A helical binder lying across a mixed surface has to cover nonpolar side chains while finding partners, or water, for the polar and charged groups between them. The site studied here, on a PIN domain-containing protein from Streptococcus, posed that problem along several helices and a loop. All structures and outcomes below came from computation, and none from measurement.

Target sequence: MKETRFIDTSILLEILEVPDKCKEPEKYQKEFAEFTRQSQASLVMPISVLIETGNHINHIKGNQQAKEKSTKRFLDILKLFIHSTNPWFFYGYNFTADDIERVIEKYQEFRYSGPGIGDVFILDSYLEYVAKLKDSGNQNHKIEIWTLDKHLTGYCTEL

Starting binder, an 83-residue miniprotein: MERELAELLSKKFQQDFINILKQFLEEFKELEENGDDDGEELFQRLAEALQKIYQRQLERIDMLADLDDDDEYEEAYEIFRRN

Co-folded model of the target and the binder:
């Protein structure tokens, strides 16, 4: 079965072992290694996650060694996305007009109920990807958001 | 007019993001080829540049969500076009 995961900032901060932003880094580093070793595994990094994670690393204070380690880990991961032939990719850097209109619509629905616009963007991206796979007749494919965030927990689709 | 604003914001963000990422990739490749360990400063500049354009994009999208009439859309269009 092919598996695709939209990685969220919360999981990535664990994998990178960002000080004060991780609780079980060894657990998630192991999960990351196991997932990425599978030949049918696909990892998707939403552009918001790239940006938010970078911001967290840049704001590490009082521990330069930890900052250097987190930075190195993230650069190594980014190399895999940049040089990977398939199936790893960034999502959302296009910010198409259709994307913007859908995000506005969803954000108006959720504005006062918890999720910020960044969470709406990730959710919209996931739902669009799932819809494309359904329309193309894809089968034996599990798609999920990989997160610790309660607003995004439970989004998992098996085709 | 709503669609035109979305197209404008889409175009501005895509161009900014692609330019920033291209520059980062070129500089990062040079660091690796020279065996240079100075990736932290490069990464900091990338993260700051991306955060800036992303925050501006979210603010613009938030403003679009609040617009009600053609006059407001026309004003927003001129603001976004210039910035």
């Amino acid at each position: 079965m092919k598996e695709t995961r939209f990685i969220d900032t919360s999981i990535l901060l664990e994998i990178l072992e960002v000080p004060d932003k991780c609780k079980e880094p060894e657990k998630y580093q192991k999960e990351f290694a196991e997932f990425t070793r599978q030949s049918q595994a696909s990892l998707v990094m939403p552009i918001s996650v790239l940006i938010e994670t970078g911001n967290h690393i840049n704001h590490i204070k009082g521990n330069q060694q930890a900052k250097e380690k987190s930075t190195k880990r993230f650069l190594d991961i980014l190399k895999l996305f940049i040089h990977s032939t398939n199936p790893w990719f960034f999502y959302g850097y296009n910010f198409t007009a259709d994307d913007i209109e859908r995000v506005i619509e969803k954000y108006q629905e959720f504005r006062y109920s918890g999720p910020g616009i960044g969470d709406v963007f990730i959710l919209d991206s996931y739902l669009e990807y799932v819809a494309k796979l359904k329309d193309s007749g894809n089968q034996n494919h599990k798609i999920e958001i990989w997160t610790l965030d309660k607003h995004l927990t439970g989004y998992c689709t098996e085709l | 007019m709503e669609r035109e604003l979305a197209e404008l914001l889409s175009k501005k963000f895509q161009q900014d993001f692609i330019n920033i990422l291209k520059q980062f990739l070129e500089e990062f490749k040079e660091l690796e080829e020279n065996g240079d360990d100075d990736g932290e400063e490069l990464f900091q500049r990338l993260a700051e540049a991306l955060q800036k354009i992303y925050q501006r994009q979210l603010e613009r999208i938030d403003m679009l969500a609040d617009l009600d009439d053609d006059d407001e859309y026309e004003e927003a269009y001129e603001i976004f076009r210039r910035n």

The binder met the target with its first two helices. Each variant was made from, and compared with, the best design so far, called the template. All mutations were in the binder.

## Variant 1: positions 7 and 32

E7K with E32R was likely detrimental to binding. In the template's first helix, Glu7 rested on target Ala97 and Glu32 formed a salt bridge with target Lys79. Arginine would replace that attraction with repulsion, but the variant had no reliable pose, and the two charge reversals could not be judged separately.

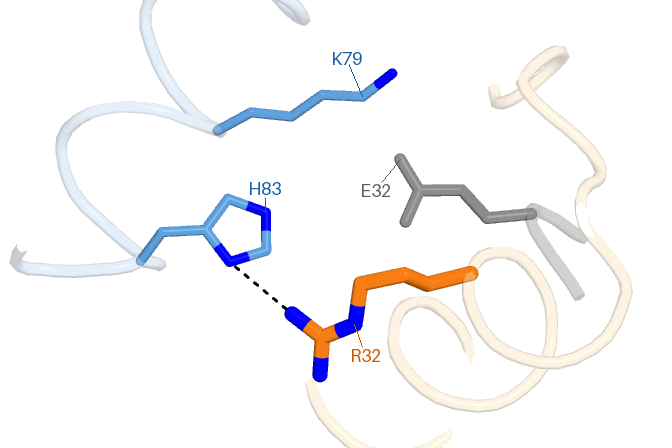
E32R near target Lys79 and His83, with the old side chain gray, the new one orange and target residues blue. Here and below, any dashes link polar atoms that lie close in one sampled model; the text follows the consensus of the predictions, so the two can differ.

## Variant 2: positions 14 and 51

According to the model, Q14M with Q51L probably impaired recognition. Gln14 had hydrogen-bonded to the backbone of target Asn94, while Gln51, in the second helix, lay against target Ile51 and Asn55. Both replacements removed an amide beside polar target groups, a possible cost, although the new contacts could not be placed with confidence.

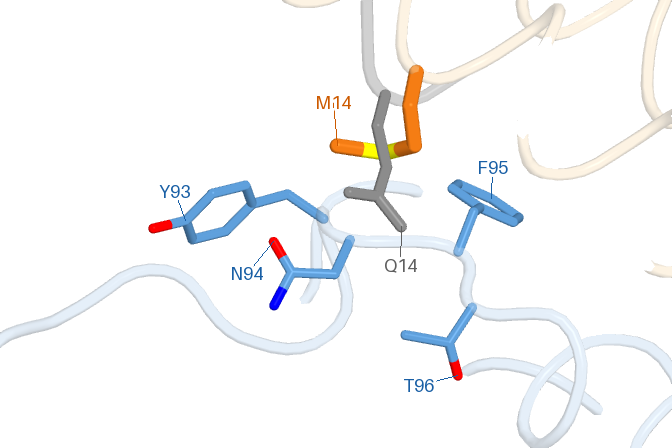
Q14M beside target Tyr93, Asn94, Phe95 and Thr96.

## Variant 3: positions 10 and 13

With S10L and F13I, the predicted strength of binding fell. Ser10 had hydrogen-bonded to the backbone of target Phe95 and touched Thr96, and Phe13 had covered target Ile47 and Phe95. No dependable pose emerged. Leucine may have crowded the loop, or isoleucine may have covered less than the aromatic ring.

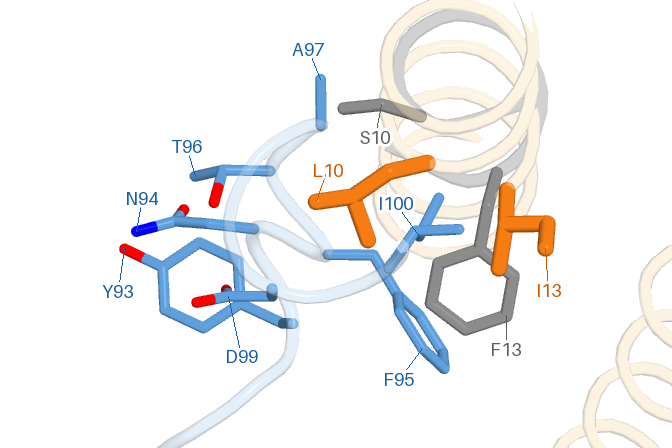
S10L and F13I, laid onto the template's pose, near target Phe95, Thr96 and Ala97.

## Variant 4: positions 17, 23 and 62

For F17L, Q23T and D62K together, the computed verdict was a gain. Leu17 kept the phenylalanine's contacts with target Ile47 and Tyr93, and position 23 had no steady contact in either form. Asp62 had paired with target Arg111, whereas Lys62 lay against target Tyr107, as a long side chain can against a ring. Binder Tyr54 also gained a hydrogen bond to target Glu52. No single mutation could be credited, and all three entered the template.

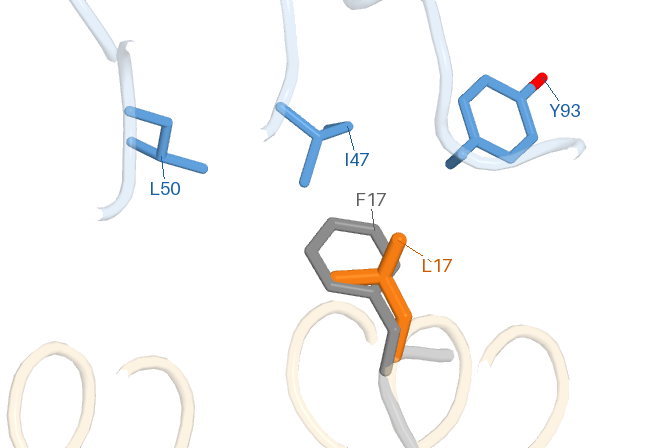
F17L against target Ile47, Leu50 and Tyr93.

## Variant 5: positions 7, 28 and 47

Predicted affinity after E7M, F28I and A47D stood far below that of the template. Glu7 had touched target Ala97, Phe28 target Lys79, and Ala47 target Gly54. A carboxylate pressed against glycine would lose water without gaining a partner. That was only one possible cause, since three residues changed and the binder's placement became uncertain.

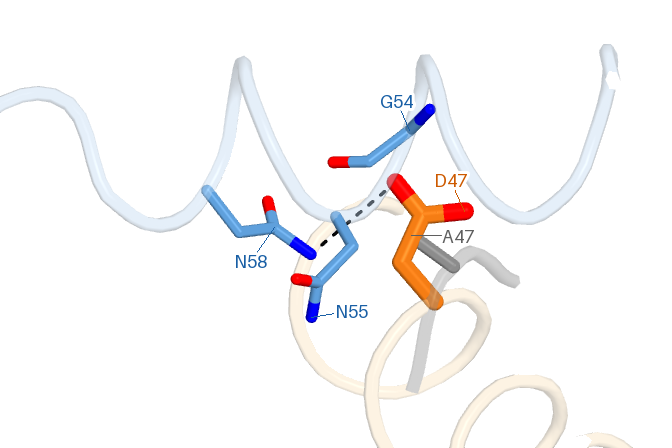
A47D facing target Gly54, Asn55 and Asn58.

## Variant 6: positions 50 and 65

L50I with A65I was expected to be highly detrimental. Binder Leu50 had packed against target Ile51, while Ala65 sat against target Gln108 and hydrogen-bonded to it through the backbone. Isoleucine branches close to the main chain and may have obstructed either close approach, but the model gave no trustworthy pose to confirm this.

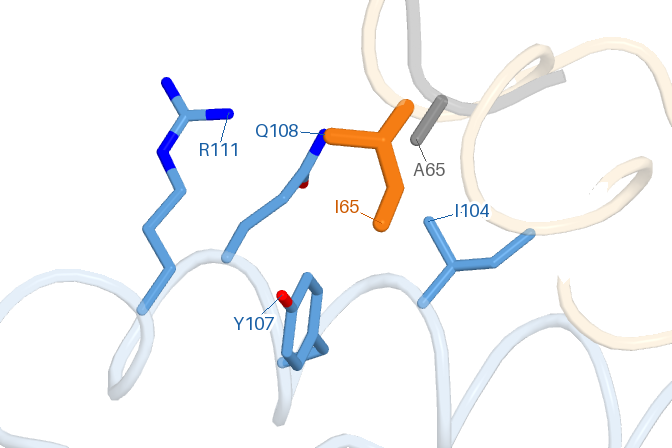
A65I near target Ile104, Tyr107, Gln108 and Arg111.

## Variant 7: positions 44 and 47

In the model, Q44E with A47S probably left recognition intact. Glu44 stayed on target Asn58, adding a backbone hydrogen bond there and a salt bridge to target Lys67. Ser47 touched target Gly54 as alanine had. Elsewhere, binder Glu40 and Ile61 lost contact with target Glu68 and Ile104, respectively. The added polar interactions brought no net advantage, and the template was kept.

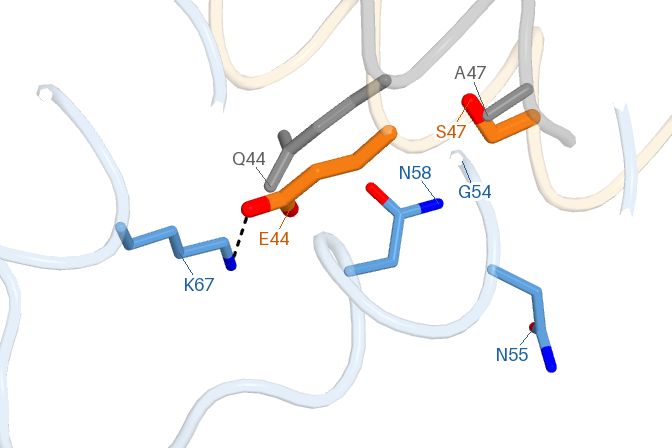
Q44E and A47S near target Gly54, Asn55, Asn58 and Lys67.

## Variant 8: position 58

With L58K, the modelled strength of binding grew. Leu58 had touched target Ile117, and lysine reached both Ile117 and Phe121. Its methylene chain can cover nonpolar surface while the amino group stays in water, which may explain the benefit. Binder Tyr54 also reached Phe121, although binder Phe28, Phe43 and Ile61 each lost a contact. L58K was carried forward.

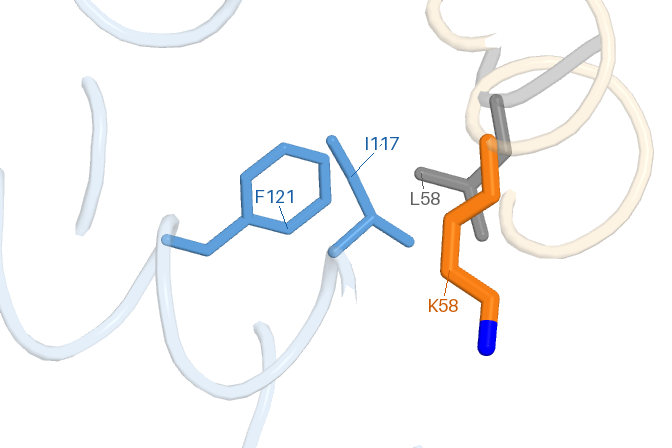
L58K beside target Ile117 and Phe121.

## Variant 9: positions 18 and 47

For I18N with A47M, the computed verdict was neutral. Position 18 made no steady target contact before or after. Met47 lay on target Gly54 as alanine had, and binder Ile61 picked up target Ile117. Position 47 therefore seemed to have room for a longer, flexible side chain but to gain little from it. Neither mutation was retained from this variant.

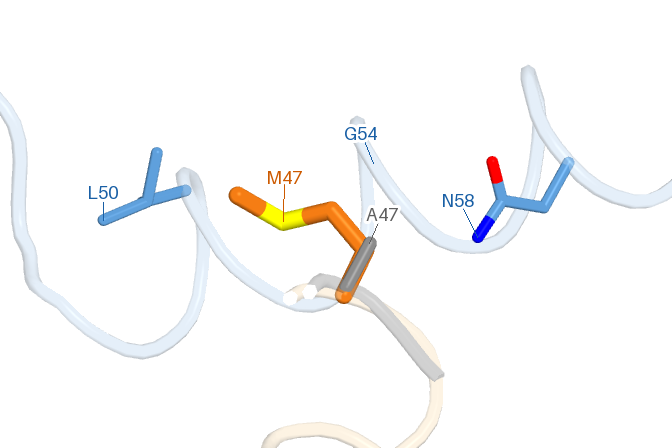
A47M near target Leu50, Gly54 and Asn58.

## Variant 10: positions 2, 43 and 62

After E2Q, F43L and K62Q, predicted affinity stood far below the template's. Position 2 only grazed target Glu101 and Ile104 in either form. Leu43 kept the phenylalanine's partners, target Thr71, Phe74 and Leu75. Gln62 added a hydrogen bond to target Tyr107 but lost the lysine's contact with Ile117. Thinner nonpolar packing at 43 or 62 was a possible cause, but the contacts, some of them newly gained elsewhere, did not explain so large a loss.

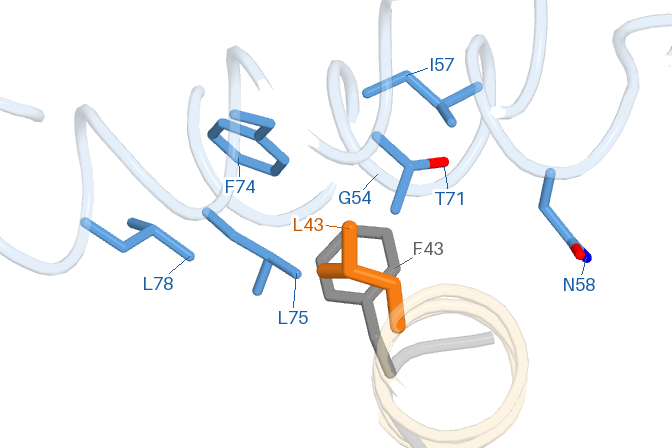
F43L among target Ile57, Thr71, Phe74 and Leu75.

## Variant 11: position 65

A65E was predicted to be strongly detrimental. Ala65 had packed against target Tyr107, with a backbone hydrogen bond to Gln108, and the glutamate variant could not be positioned reliably. This lone mutation showed that position 65 was sensitive in itself. Together with the earlier isoleucine, it suggested that the two helices approached too closely here for a larger side chain.

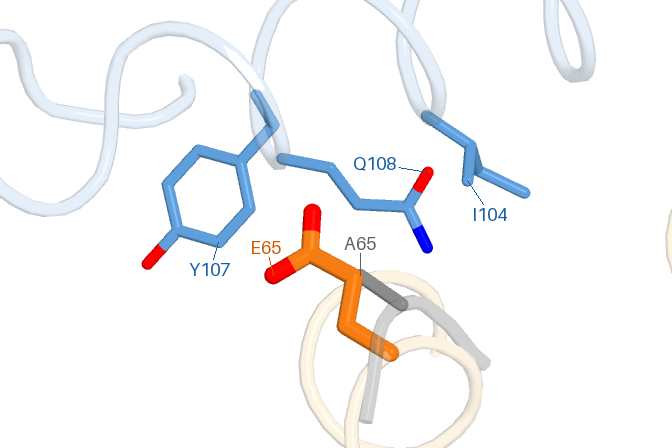
A65E, laid onto the template's pose, near target Ile104, Tyr107 and Gln108.

## Variant 12: position 61

According to the model, I61V probably impaired recognition. Ile61 had packed against target Ile100 and Phe121, whereas valine only brushed these and the neighboring Val103, Ile104 and Ile117. Being one carbon shorter, it apparently left this hydrophobic patch underfilled.

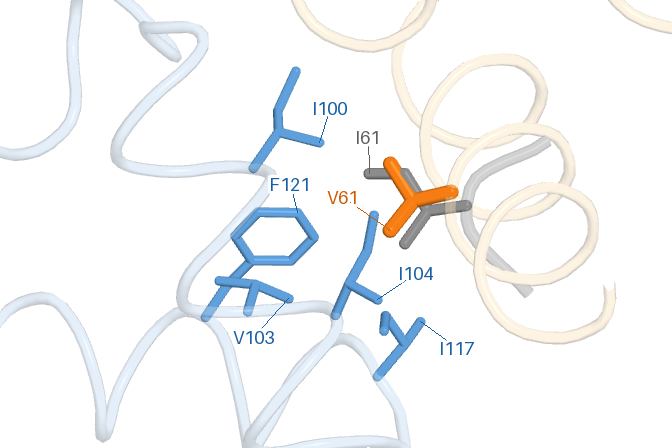
I61V facing target Ile100, Val103, Ile104, Ile117 and Phe121.

## Variant 13: positions 18 and 51

With I18N and Q51W, the predicted strength of binding rose. Position 18 again made no steady contact. Gln51 had touched target Asn55, while Trp51 spread over Glu52 and Asn55 and hydrogen-bonded to Asn55. The indole offers both a broad face and a hydrogen-bond donor, which the leucine tried earlier lacked. Tryptophan was thus the likelier contributor, though it was not tested alone. Both mutations joined the template.

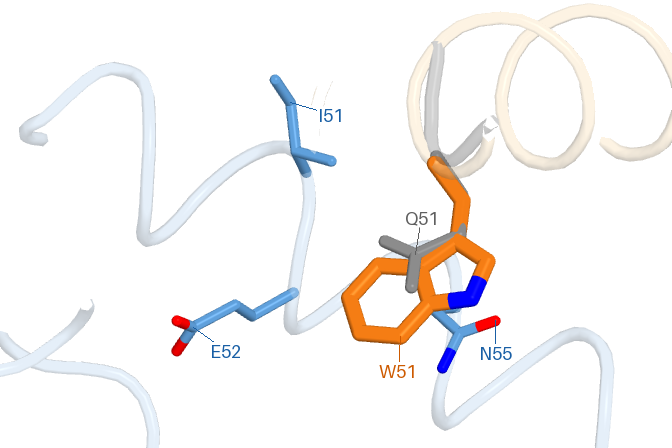
Q51W against target Ile51, Glu52 and Asn55.

## Variant 14: positions 51 and 65

For W51M with A65W, the computed verdict was a heavy loss. Met51 touched target Ile51 and Asn55 but gave up the Glu52 contact and the hydrogen bond. Trp65 reached target Ile104, Tyr107 and Ile117, yet lost the alanine's backbone hydrogen bonds to target Gln108 and Arg111. Binder Lys62 also left Tyr107. The bulky ring may have wedged the helices apart, though either mutation could have contributed.

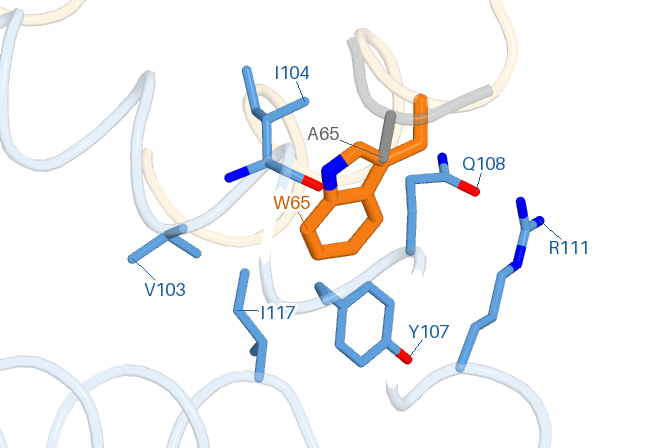
A65W near target Ile104, Tyr107, Gln108, Arg111 and Ile117.

## Variant 15: positions 10 and 57

Predicted affinity after S10A and Q57L stood above that of the template. Ala10 stayed against target Thr96 without the serine's hydrogen bond to the Phe95 backbone, suggesting that small size mattered more here than the hydroxyl. Gln57 had scarcely reached target Ile100, whereas Leu57 packed against target Phe121, a suitably nonpolar partner. Binder Leu9, Phe28 and Glu32 also gained contacts with target Ile100, Ile82 and His83, respectively. Both mutations were kept, with their separate effects unresolved.

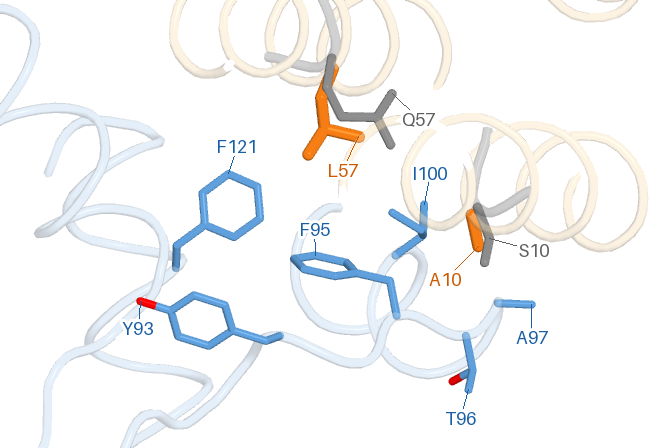
S10A and Q57L near target Phe95, Thr96, Ile100 and Phe121.

## The resulting design

The best design overall carried S10A, F17L, I18N, Q23T, Q51W, Q57L, L58K and D62K. Its interface was modelled with confidence, and it was predicted to bind far better than the starting design.

Final sequence: MERELAELLAKKFQQDLNNILKTFLEEFKELEENGDDDGEELFQRLAEALWKIYQRLKERIKMLADLDDDDEYEEAYEIFRRN

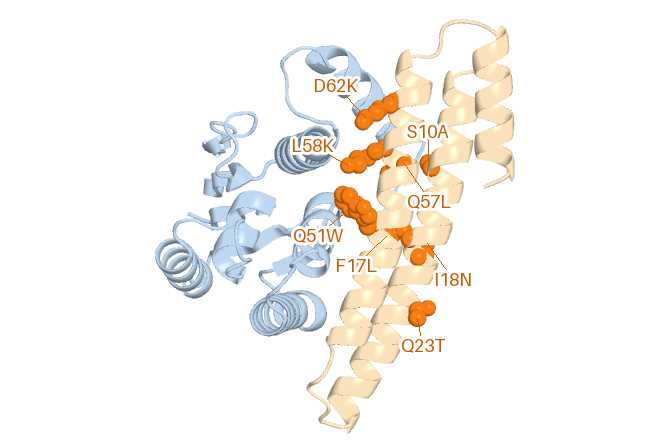
The final complex, with the target pale blue, the binder pale orange and side chains that differ from the start as orange spheres.

## What the predictions favored

The predictions favored well-fitted nonpolar contact along the binder's second helix. Around target Val103, Tyr107, Ile117 and Phe121, this meant isoleucine at 61, leucine at 57 and long lysine chains at 58 and 62, with single mutations supporting the choices at 58 and 61. Tryptophan at 51 covered target Glu52 and Asn55, while Tyr54 reached Phe121 and hydrogen-bonded to Glu52. Phe43 remained against target Phe74 and Leu75. Position 65 was best left as alanine, close to target Tyr107 and Gln108.

On the first helix, the preferred design had a small residue at 10, hydrophobic residues at 13 and 17 against target Phe95, Tyr93 and Ile47, and Gln14 hydrogen-bonded to the loop backbone. Phe28 and Glu32 met target Ile82 and His83, respectively.

The clearest changes to avoid were enlarging or charging position 65 and shortening Ile61. Reversing the charges at 7 and 32, enlarging 10, replacing Phe13, Phe28 or Phe43, and placing aspartate at 47 were also suspect, though each was tried only in combination. An added salt bridge or hydrogen bond did not by itself ensure better predicted binding.